# An antibody Fv against a BIG2 domain-containing protein

The target was a BIG2 domain-containing protein from Acidobacteriota. All structures were computed, and each change in binding was a model's assessment of the predicted interface, not a measurement. Residues are numbered sequentially along each chain.

Target: MNRKGLRFLGAFATLLYMLALAGCGHDQQLTSITVEPNTEDFGFPDPSLQVQLRALGHYIHPPVTKDITDQVTWATNTAAVATVSATGLLAPGGAACGDAQITATVRTNHSTADRPSTGAIITGSMTATVECP

Starting design: VH: QVQLVQSGAEVKKPGSSVKVSCKASGGTFSRAAYSWVRQAPGQGLEYLGWIVVAYDNTKYNEKFKGRVTITADKSTSTAYMELSSLRSEDTAVYYCARLELVKGSRSYYPEYWGQGTMVTVSS VL: DVVMTQSPLSLPVTLGQPASISCRSSQSLVTGEGNTALYWFQQRPGQSPRRLIYKASNRDSGVPDRFSGSGSGTDFTLKISRVEAEDVGVYYCMQKRHSPATFGQGTKLEIK

Predicted starting complex, target first:
């Protein structure tokens, strides 16, 4: 390669590098949460049964999926049927049978540099089932 | 070997109550759920409710709300079903069934049935 | 309440021949991970009910392998590959997915 070709390759590489850096000026946006497993059937109410849930955050700009299990707020709509810990540990509640909806939620003011919020509450869910006798 | 032995047949008048017992032998009484099912003469099966003994947790079929009470006595290893305000249509064989809670299992729970108790409601 | 509909209600069968009983639920009985809260019971004349099949397709302990259950969602089948004299009785499907648990009307199996 002559010196003119080397200068064009160097300038092109520098431009591509600078464009990559400019693209990092926007925080990623969380758009949805998937809870895994999506369903769990415990059978009969035995509170010693436990399942560790995972919360997967789906982001854009760029598209990426991250494990955010420790960053979501876990809740149950029916603790008598099934309970969930702050770390996503699911267990039968021991006091009722039926279904419980378990939710994993991120609120806007809990964002990090790589998880921007748009002022929305983003929720994923799963269903826990305890069989009736 | 688990066995369930129910109390004997009863003849009752309308408006009275009946309490059927279900004595368990074998297994661990508190590691079980007890269900009650009835069968009117020549008819199918109808679910009344259940108790999970360890948690003293009960659920009733809404059809019988306010008339059925299910209890368990750990000291005698006996489950009970009491039906109040009896009517002629409550004439049936009443069965207890035990579902044994197997630690760590989510797929298989042994099930045992009592011999049935005939309750006749007549004036 | 979930309605469980059995067909046929009367099933005369020749000894050694297969038998098939259908059960349909008014709602899905799926709980998750492929589990289905559908159970089959046998009641021989003068006896208490006995569970044959749990969770749609699993034989209970001591149940002969000529009995099999199949189906998912709302449609279920109990099959007996070779009917024996001891199989005479009434067969019930039952669901536990929705409270209260409910039974089908029963299918009376007889030897013709």
């Amino acid at each position: 390669m002559n010196r003119k070709g080397l200068r064009f390759l160097g300038a092109f590489a520098t431009l591509l590098y600078m464009l990559a850096l400019a693209g990092c000026g926007h925080d990623q946006q969380l758009t949805s949460i998937t809870v895994e497993p999506n369903t769990e059937d415990f059978g009969f109410p035995d509170p010693s049964l436990q399942v560790q849930l995972r919360a997967l955050g789906h982001y854009i700009h760029p598209p990426v999926t991250k494990d955010i299990t420790d960053q979501v707020t876990w809740a149950t709509n029916t603790a008598a049927v099934a309970t969930v810990s702050a770390t996503g540990l699911l267990a039968p509640g021991g006091a009722a049978c039926g279904d419980a909806q378990i939710t994993a939620t991120v609120r806007t003011n809990h964002s990090t540099a790589d998880r921007p919020s748009t002022g929305a509450i983003i929720t994923g869910s799963m269903t826990a089932t305890v069989e009736c006798p | 070997q688990v066995q369930l032995v129910q109390s004997g047949a009863e003849v009752k008048k309308p408006g009275s109550s009946v309490k059927v017992s279900c004595k368990a032998s074998g297994g661990t009484f508190s590691r079980a759920a007890y269900s009650w099912v009835r069968q009117a003469p020549g008819q199918g099966l109808e679910y009344l409710g259940w108790i999970v003994v360890a948690y003293d947790n009960t659920k009733y079929n809404e059809k019988f709300k306010g008339r059925v009470t299910i209890t368990a006595d750990k000291s005698t290893s006996t489950a009970y079903m009491e039906l109040s305000s009896l009517r002629s249509e409550d004439t049936a064989v009443y069965y207890c069934a035990r579902l044994e809670l197997v630690k760590g299992s989510r797929s298989y729970y042994p099930e045992y049935w009592g011999q049935g108790t005939m309750v006749t409601v007549s004036s | 309440d979930v309605v469980m509909t059995q067909s046929p209600l009367s099933l005369p069968v020749t000894l050694g021949q297969p038998a098939s009983i259908s059960c349909r639920s008014s709602q899905s009985l799926v709980t998750g991970e492929g589990n289905t809260a559908l159970y089959w019971f046998q009641q021989r004349p003068g006896q208490s009910p006995r569970r044959l099949i749990y969770k749609a397709s699993n034989r209970d302990s001591g149940v002969p392998d000529r009995f099999s259950g199949s189906g998912s969602g709302t449609d279920f089948t109990l099959k007996i590959s070779r009917v024996e004299a001891e199989d005479v009785g009434v067969y019930y499907c039952m669901q536990k997915r929705h409270s209260p648990a409910t039974f089908g009307q029963g299918t009376k199996l007889e030897i013709k």

The starting Fv sat across several target loops and their adjoining strands. VH Leu99, Leu101 and Tyr109 gathered around target Phe44, while VH Ala33, Trp50 and Leu99 and VL Lys96 surrounded the target's terminal Pro133. Salt bridges joined VH Arg106 to target Glu40, VL Lys55 to target Glu131, and VL Arg97 to target Asp99. VL Glu33 lay near the like-charged target Glu40.

## 1. VH Tyr55Phe/VL Lys55Leu

The mutant VH Tyr55Phe/VL Lys55Leu was predicted to destabilize the complex, leaving the starting design as the running best. The tyrosine had rested against target Pro47 and Gly94, and the lysine had paired with target Glu131. Losing that charge pair was a plausible cost, but the mutant could not be placed reliably enough to tell.

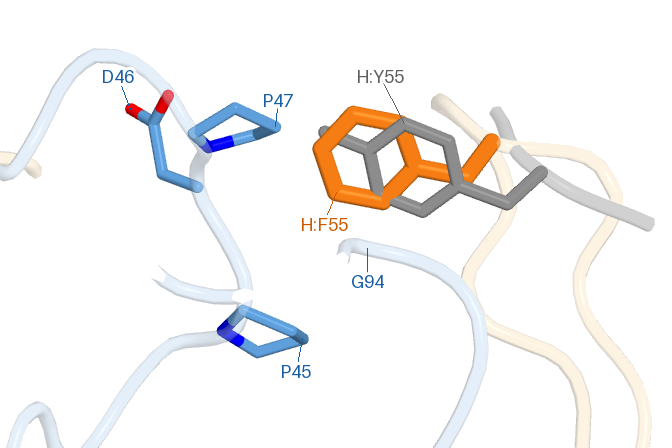
VH Tyr55Phe is shown near target Pro45, Asp46, Pro47 and Gly94, with the old side chain gray, the new one orange and target residues blue. Here and below, any dashes link polar atoms that lie close in one sampled model; the discussion ignores those that don't recur across predictions.

## 2. VH Trp50Ile/Arg106Asn

The calculation disfavored VH Trp50Ile/Arg106Asn. The tryptophan had covered target Pro133, while the arginine had bridged to target Glu40 and leaned on Phe42. The shorter replacements may have fallen short of these partners, although the new binding geometry was uncertain.

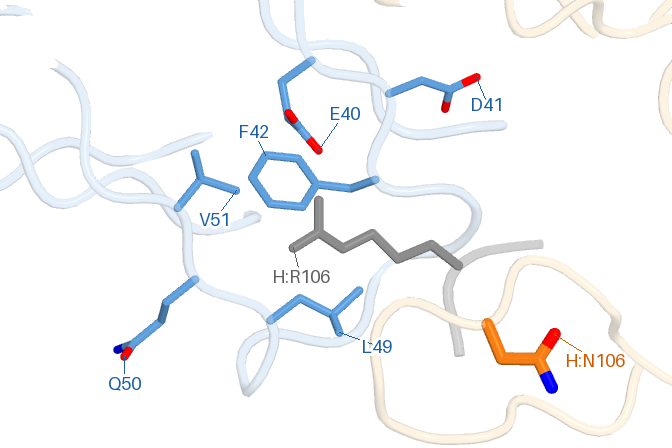
VH Arg106Asn is overlaid on the earlier pose, near target Glu40, Asp41, Phe42 and Leu49.

## 3. VH Ala32Pro/VL Glu33Ser

VH Ala32Pro/VL Glu33Ser was predicted to boost binding and became the running best. Serine removed the negative charge beside target Glu40, and its backbone formed a hydrogen bond to target Thr129. VH position 32 made no lasting contact before or after. Relief of repulsion was thus a likely explanation, though proline may also have shaped its loop: neighboring VH Arg31 now engaged target Asp46 and Ser48. The VL Gly32 backbone gained a hydrogen bond to target Asp99, while VL Thr31 lost one to target Asp41.

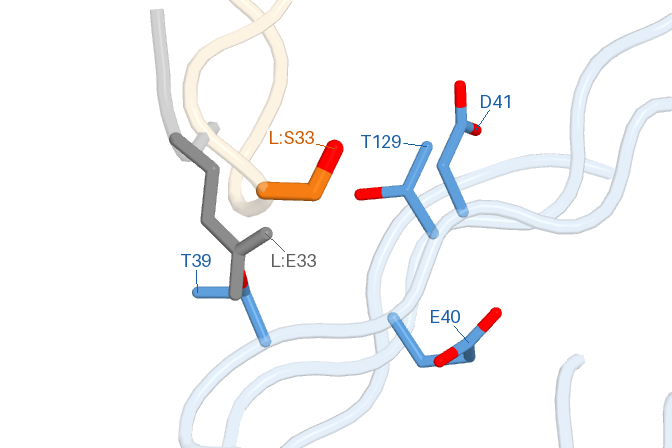
VL Glu33Ser is shown beside target Thr39, Glu40, Asp41 and Thr129, with the earlier binder overlaid on the new pose.

## 4. VH Arg31Tyr/VL Ser33Leu

For VH Arg31Tyr/VL Ser33Leu, the predicted effect was negative. Tyrosine lay against target Asp46 and Pro47, replacing the arginine's salt bridge and hydrogen bond. Leucine touched target Thr39, Glu40, Asp41, Thr127 and Thr129 but lacked the backbone hydrogen bond. On this polar surface, added packing seemed a poor exchange for polar bonds.

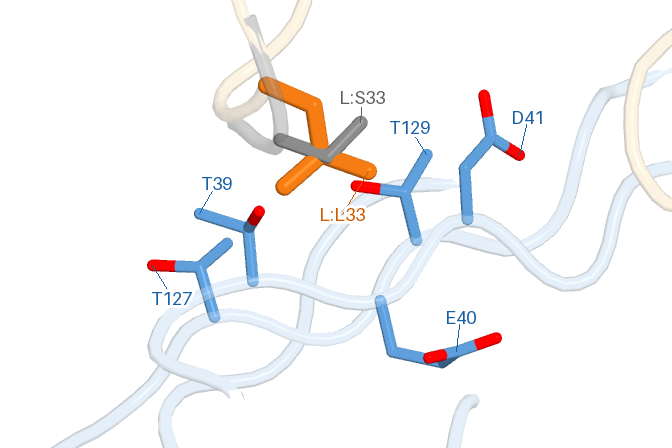
VL Ser33Leu is shown with target Thr39, Glu40, Asp41, Thr127 and Thr129.

## 5. VH Tyr55Ile/Leu101Arg

VH Tyr55Ile/Leu101Arg left predicted binding about the same and was not adopted. Isoleucine met target Pro47 and Gly94, where tyrosine had met Asp46 and Pro47. Arginine gave up the leucine's contacts with target Phe44 and Asp46. Some other packing was lost, but VH Tyr108 settled against target Gly43 and Phe44, perhaps compensating.

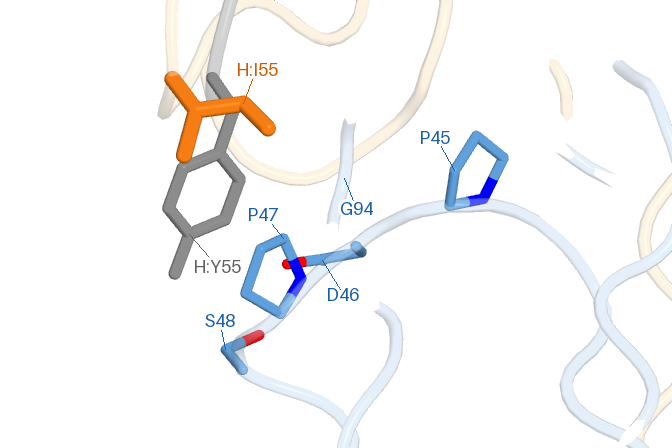
VH Tyr55Ile appears beside target Pro45, Asp46, Pro47, Ser48 and Gly94.

## 6. VH Leu101Thr/VL Lys55Ile

The mutant VH Leu101Thr/VL Lys55Ile underperformed in silico. Threonine still reached target Phe44 but no longer Asp46. The lysine had bridged to both target Asp41 and Glu131, whereas isoleucine found no stable partner. Together with the first mutant, this suggested that a positive charge suited VL position 55.

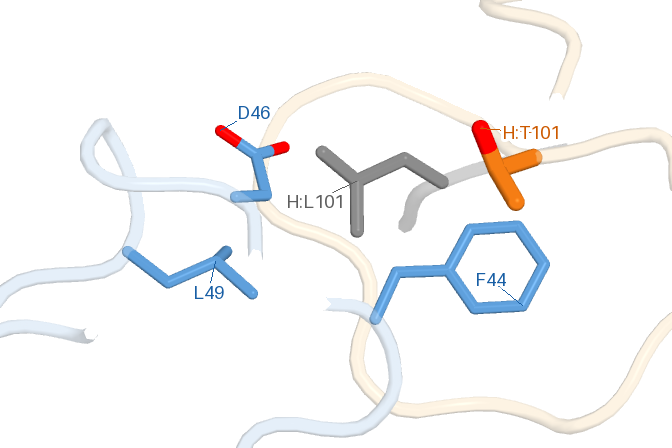
VH Leu101Thr is shown with target Phe44, Asp46 and Leu49.

## 7. VH Tyr109His/VL Arg97Asn

The predicted effect of VH Tyr109His/VL Arg97Asn was roughly neutral, so the running best stood. Histidine kept the tyrosine's contact with target Gly43 and added Phe44, while asparagine lost the salt bridge to target Asp99. Either that bridge contributed little or the new packing offset its loss.

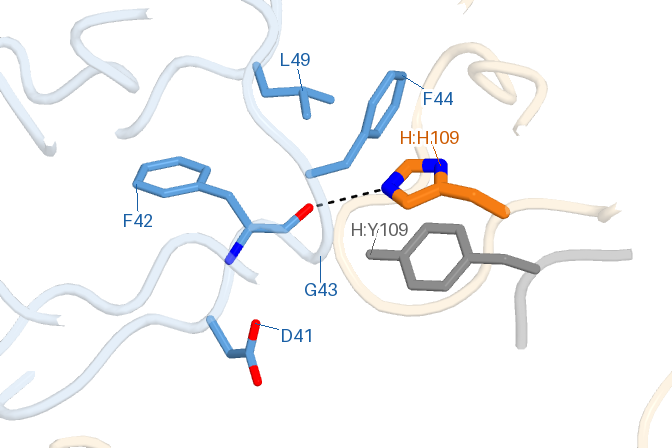
VH Tyr109His appears near target Asp41, Phe42, Gly43, Phe44 and Leu49.

## 8. VH Ala33Ile/VL Ser33Phe

VH Ala33Ile/VL Ser33Phe was predicted to diminish binding sharply. The alanine had nestled against target Phe44 and Pro133, and the serine backbone had bonded to target Thr129. Larger side chains may have crowded either site, but the model gave no dependable arrangement in which to check this.

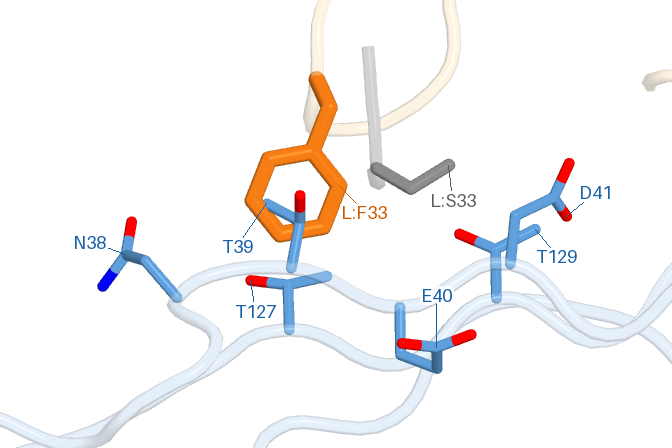
VL Ser33Phe is overlaid on the earlier pose, near target Thr39, Glu40, Asp41 and Thr129.

## 9. VH Asn57Thr/VL Ala37Met

The mutant VH Asn57Thr/VL Ala37Met was predicted to stabilize the complex, and both edits were carried forward. Threonine preserved the asparagine's hydrogen bond to the target Gly94 backbone and added packing against Gly94 and Ala95. Methionine reached target Glu131, where alanine had made no persistent contact. The closer fit apparently outweighed the loss of the bridge from VL Lys55 to target Asp41.

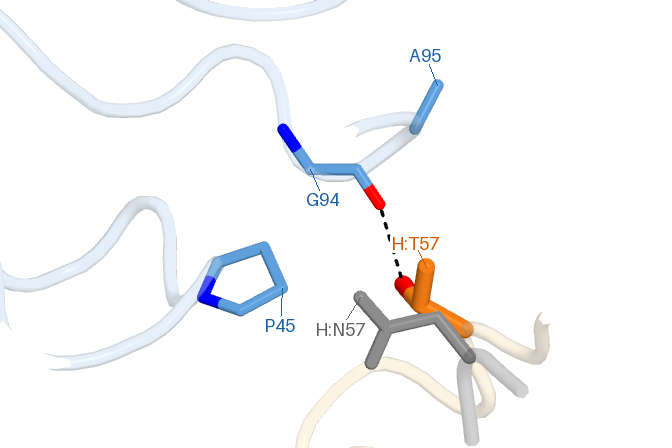
VH Asn57Thr is shown with target Pro45, Gly94 and Ala95.

## 10. VH Leu101Trp/VL Thr31Tyr

The calculation strongly disfavored VH Leu101Trp/VL Thr31Tyr. Tryptophan stayed on target Phe44 and exchanged Leu49 for Asp46. Tyrosine retained target Thr129, added Glu131 and bonded to the Val130 backbone. These contacts did not explain the decline. The bulky rings may have disturbed their surroundings, since VH Arg31 and Tyr55 lost their hold on target Asp46, and VH Val52 left target Pro45.

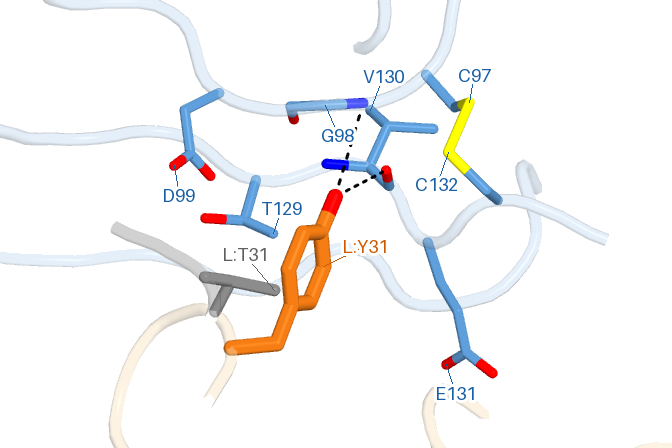
VL Thr31Tyr appears near target Asp99, Thr129, Val130 and Glu131.

## 11. VH Arg31Glu/VL Ser99Glu

VH Arg31Glu/VL Ser99Glu outperformed the running best in silico and replaced it. VH Glu31 surrendered the salt bridge to target Asp46 and only grazed Phe44. VL Glu99, unlike the serine, lay against target Cys97 and Cys132. In addition, VH Lys59 reached target Ala96, and VH Tyr109 bonded to the target Phe44 backbone. These gains may have mattered more than the added negative charge near an acidic target.

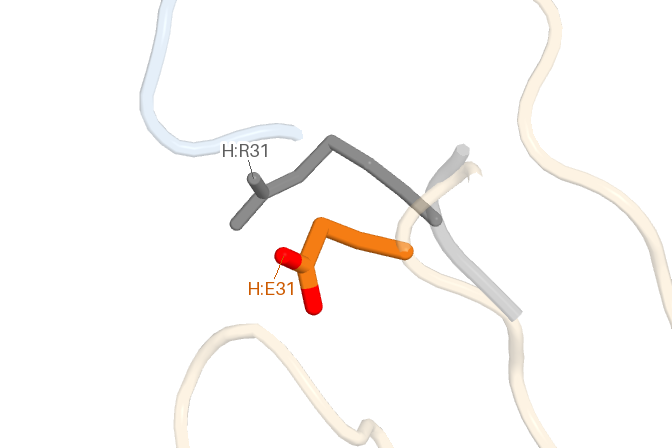
VH Arg31Glu is shown with the earlier binder overlaid on the new pose and no target residue near enough to draw.

## 12. VH Tyr55Gly/VL Gly32Lys

With VH Tyr55Gly/VL Gly32Lys, the predicted effect was negative. Removing the ring erased its contacts with target Pro45, Pro47 and Gly94. Lysine touched target Thr127 but lacked the glycine's backbone hydrogen bond to target Asp99. VH Ala54, Lys59 and Leu101 also lost contacts, suggesting a looser fit over the target loops.

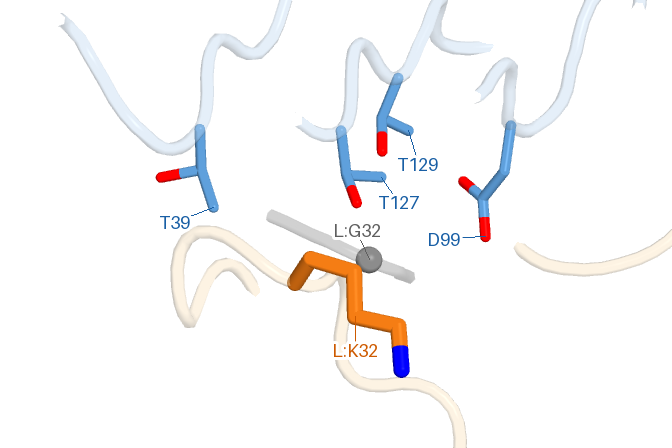
VL Gly32Lys is shown with target Thr39, Asp99, Thr127 and Thr129.

## 13. VH Glu31Ile/VL Ser33Glu

VH Glu31Ile/VL Ser33Glu was predicted to destabilize the complex severely. Isoleucine, like its predecessor, merely brushed the target. The serine had formed hydrogen bonds to target Thr129 and the Glu40 backbone. Glutamate bonded instead to the target Asp41 backbone and brought its charge close to both Glu40 and Asp41, making repulsion the likeliest explanation.

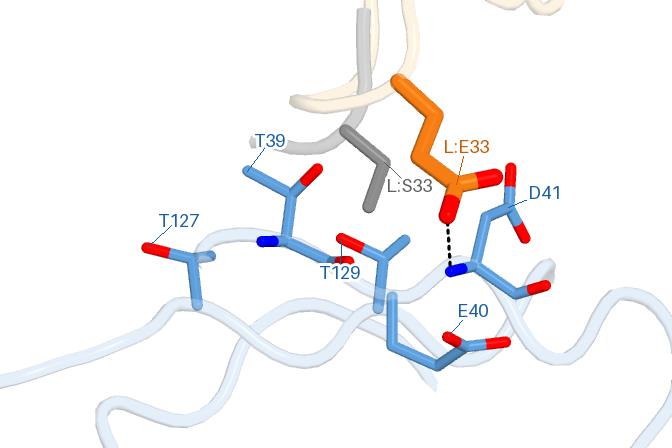
VL Ser33Glu appears beside target Thr39, Glu40, Asp41, Thr127 and Thr129.

## 14. VH Glu31Lys/Leu101Tyr

The mutant VH Glu31Lys/Leu101Tyr roughly matched the running best in silico and was not retained. Lysine restored a salt bridge to target Asp46, and tyrosine covered target Phe44 and Asp46 as leucine had. The result suggested that a bridge from VH position 31 offered little net benefit.

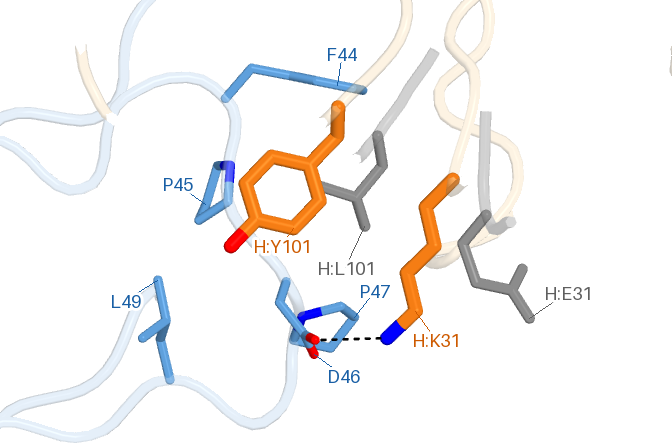
VH Glu31Lys/Leu101Tyr is shown with target Phe44, Pro45, Asp46, Pro47 and Leu49.

## 15. VH Leu101Tyr/VL Ser33Arg

VH Leu101Tyr/VL Ser33Arg was predicted to diminish binding. Tyrosine kept the leucine's packing and added a hydrogen bond to target Asp46. Arginine paired with target Glu40, but the serine's hydrogen bonds disappeared, as did the bond from VL Gly32 to target Asp99. Because the preceding mutant had tolerated the tyrosine, arginine was the more probable liability, despite its complementary charge.

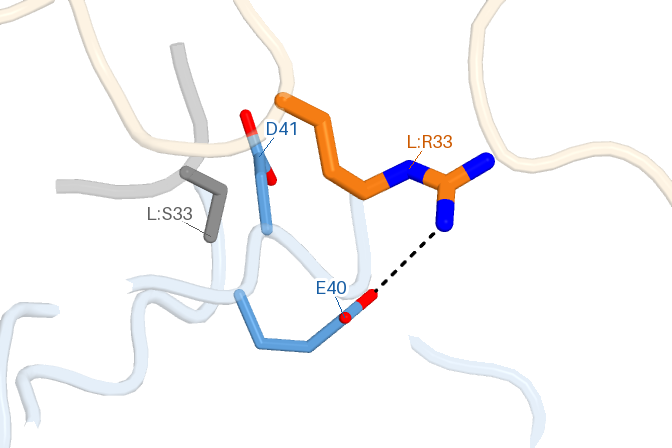
VL Ser33Arg is shown near target Glu40 and Asp41, with the earlier binder overlaid on the new pose.

## The final design

The overall best was mutant 11, which carried VH Arg31Glu/Ala32Pro/Asn57Thr and VL Glu33Ser/Ala37Met/Ser99Glu. It far outperformed the starting design in silico, and its interface was predicted with confidence.

Final design: VH: QVQLVQSGAEVKKPGSSVKVSCKASGGTFSEPAYSWVRQAPGQGLEYLGWIVVAYDTTKYNEKFKGRVTITADKSTSTAYMELSSLRSEDTAVYYCARLELVKGSRSYYPEYWGQGTMVTVSS VL: DVVMTQSPLSLPVTLGQPASISCRSSQSLVTGSGNTMLYWFQQRPGQSPRRLIYKASNRDSGVPDRFSGSGSGTDFTLKISRVEAEDVGVYYCMQKRHEPATFGQGTKLEIK

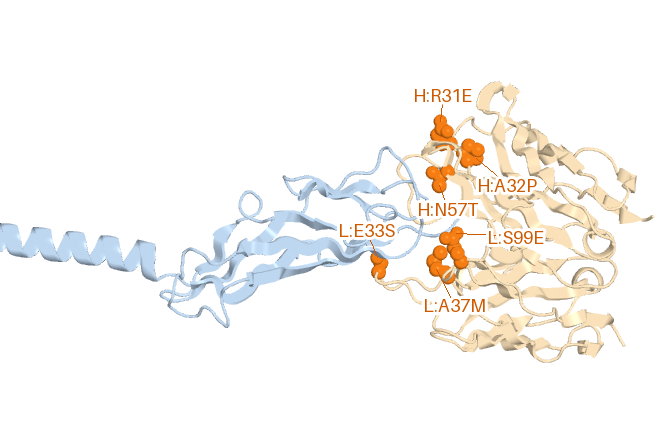
The whole final complex is shown with the target pale blue, the binder pale orange and the side chains that differ from the start as orange spheres.

## What the target wanted from a binder

Because edits came in pairs, preferences at single positions remained inferences. The predictions favored a nonpolar core around target Phe44 and Pro133, built from a small VH Ala33 together with VH Trp50, Leu99 and Leu101. They also favored a substantial packing side chain at VH 55 over target Pro47. Mutants carrying isoleucine at VH 55, tyrosine or arginine at VH 101, or histidine at VH 109 held level. Gains accompanied added packing from VH Thr57, VL Met37 and VL Glu99.

Along the acidic surface, the favored designs kept positive charges at VL 55 and VH 106, facing target Glu131 and Glu40, whereas the bridges from VH 31 and VL 97 appeared dispensable. The most consistent preference was for a small, neutral, hydrogen-bonding serine at VL 33, next to VL Gly32. The predictions argued against bulk or either charge at VL 33, against nonpolar replacements for VL Lys55, and against enlarging closely fitted residues simply to add contacts.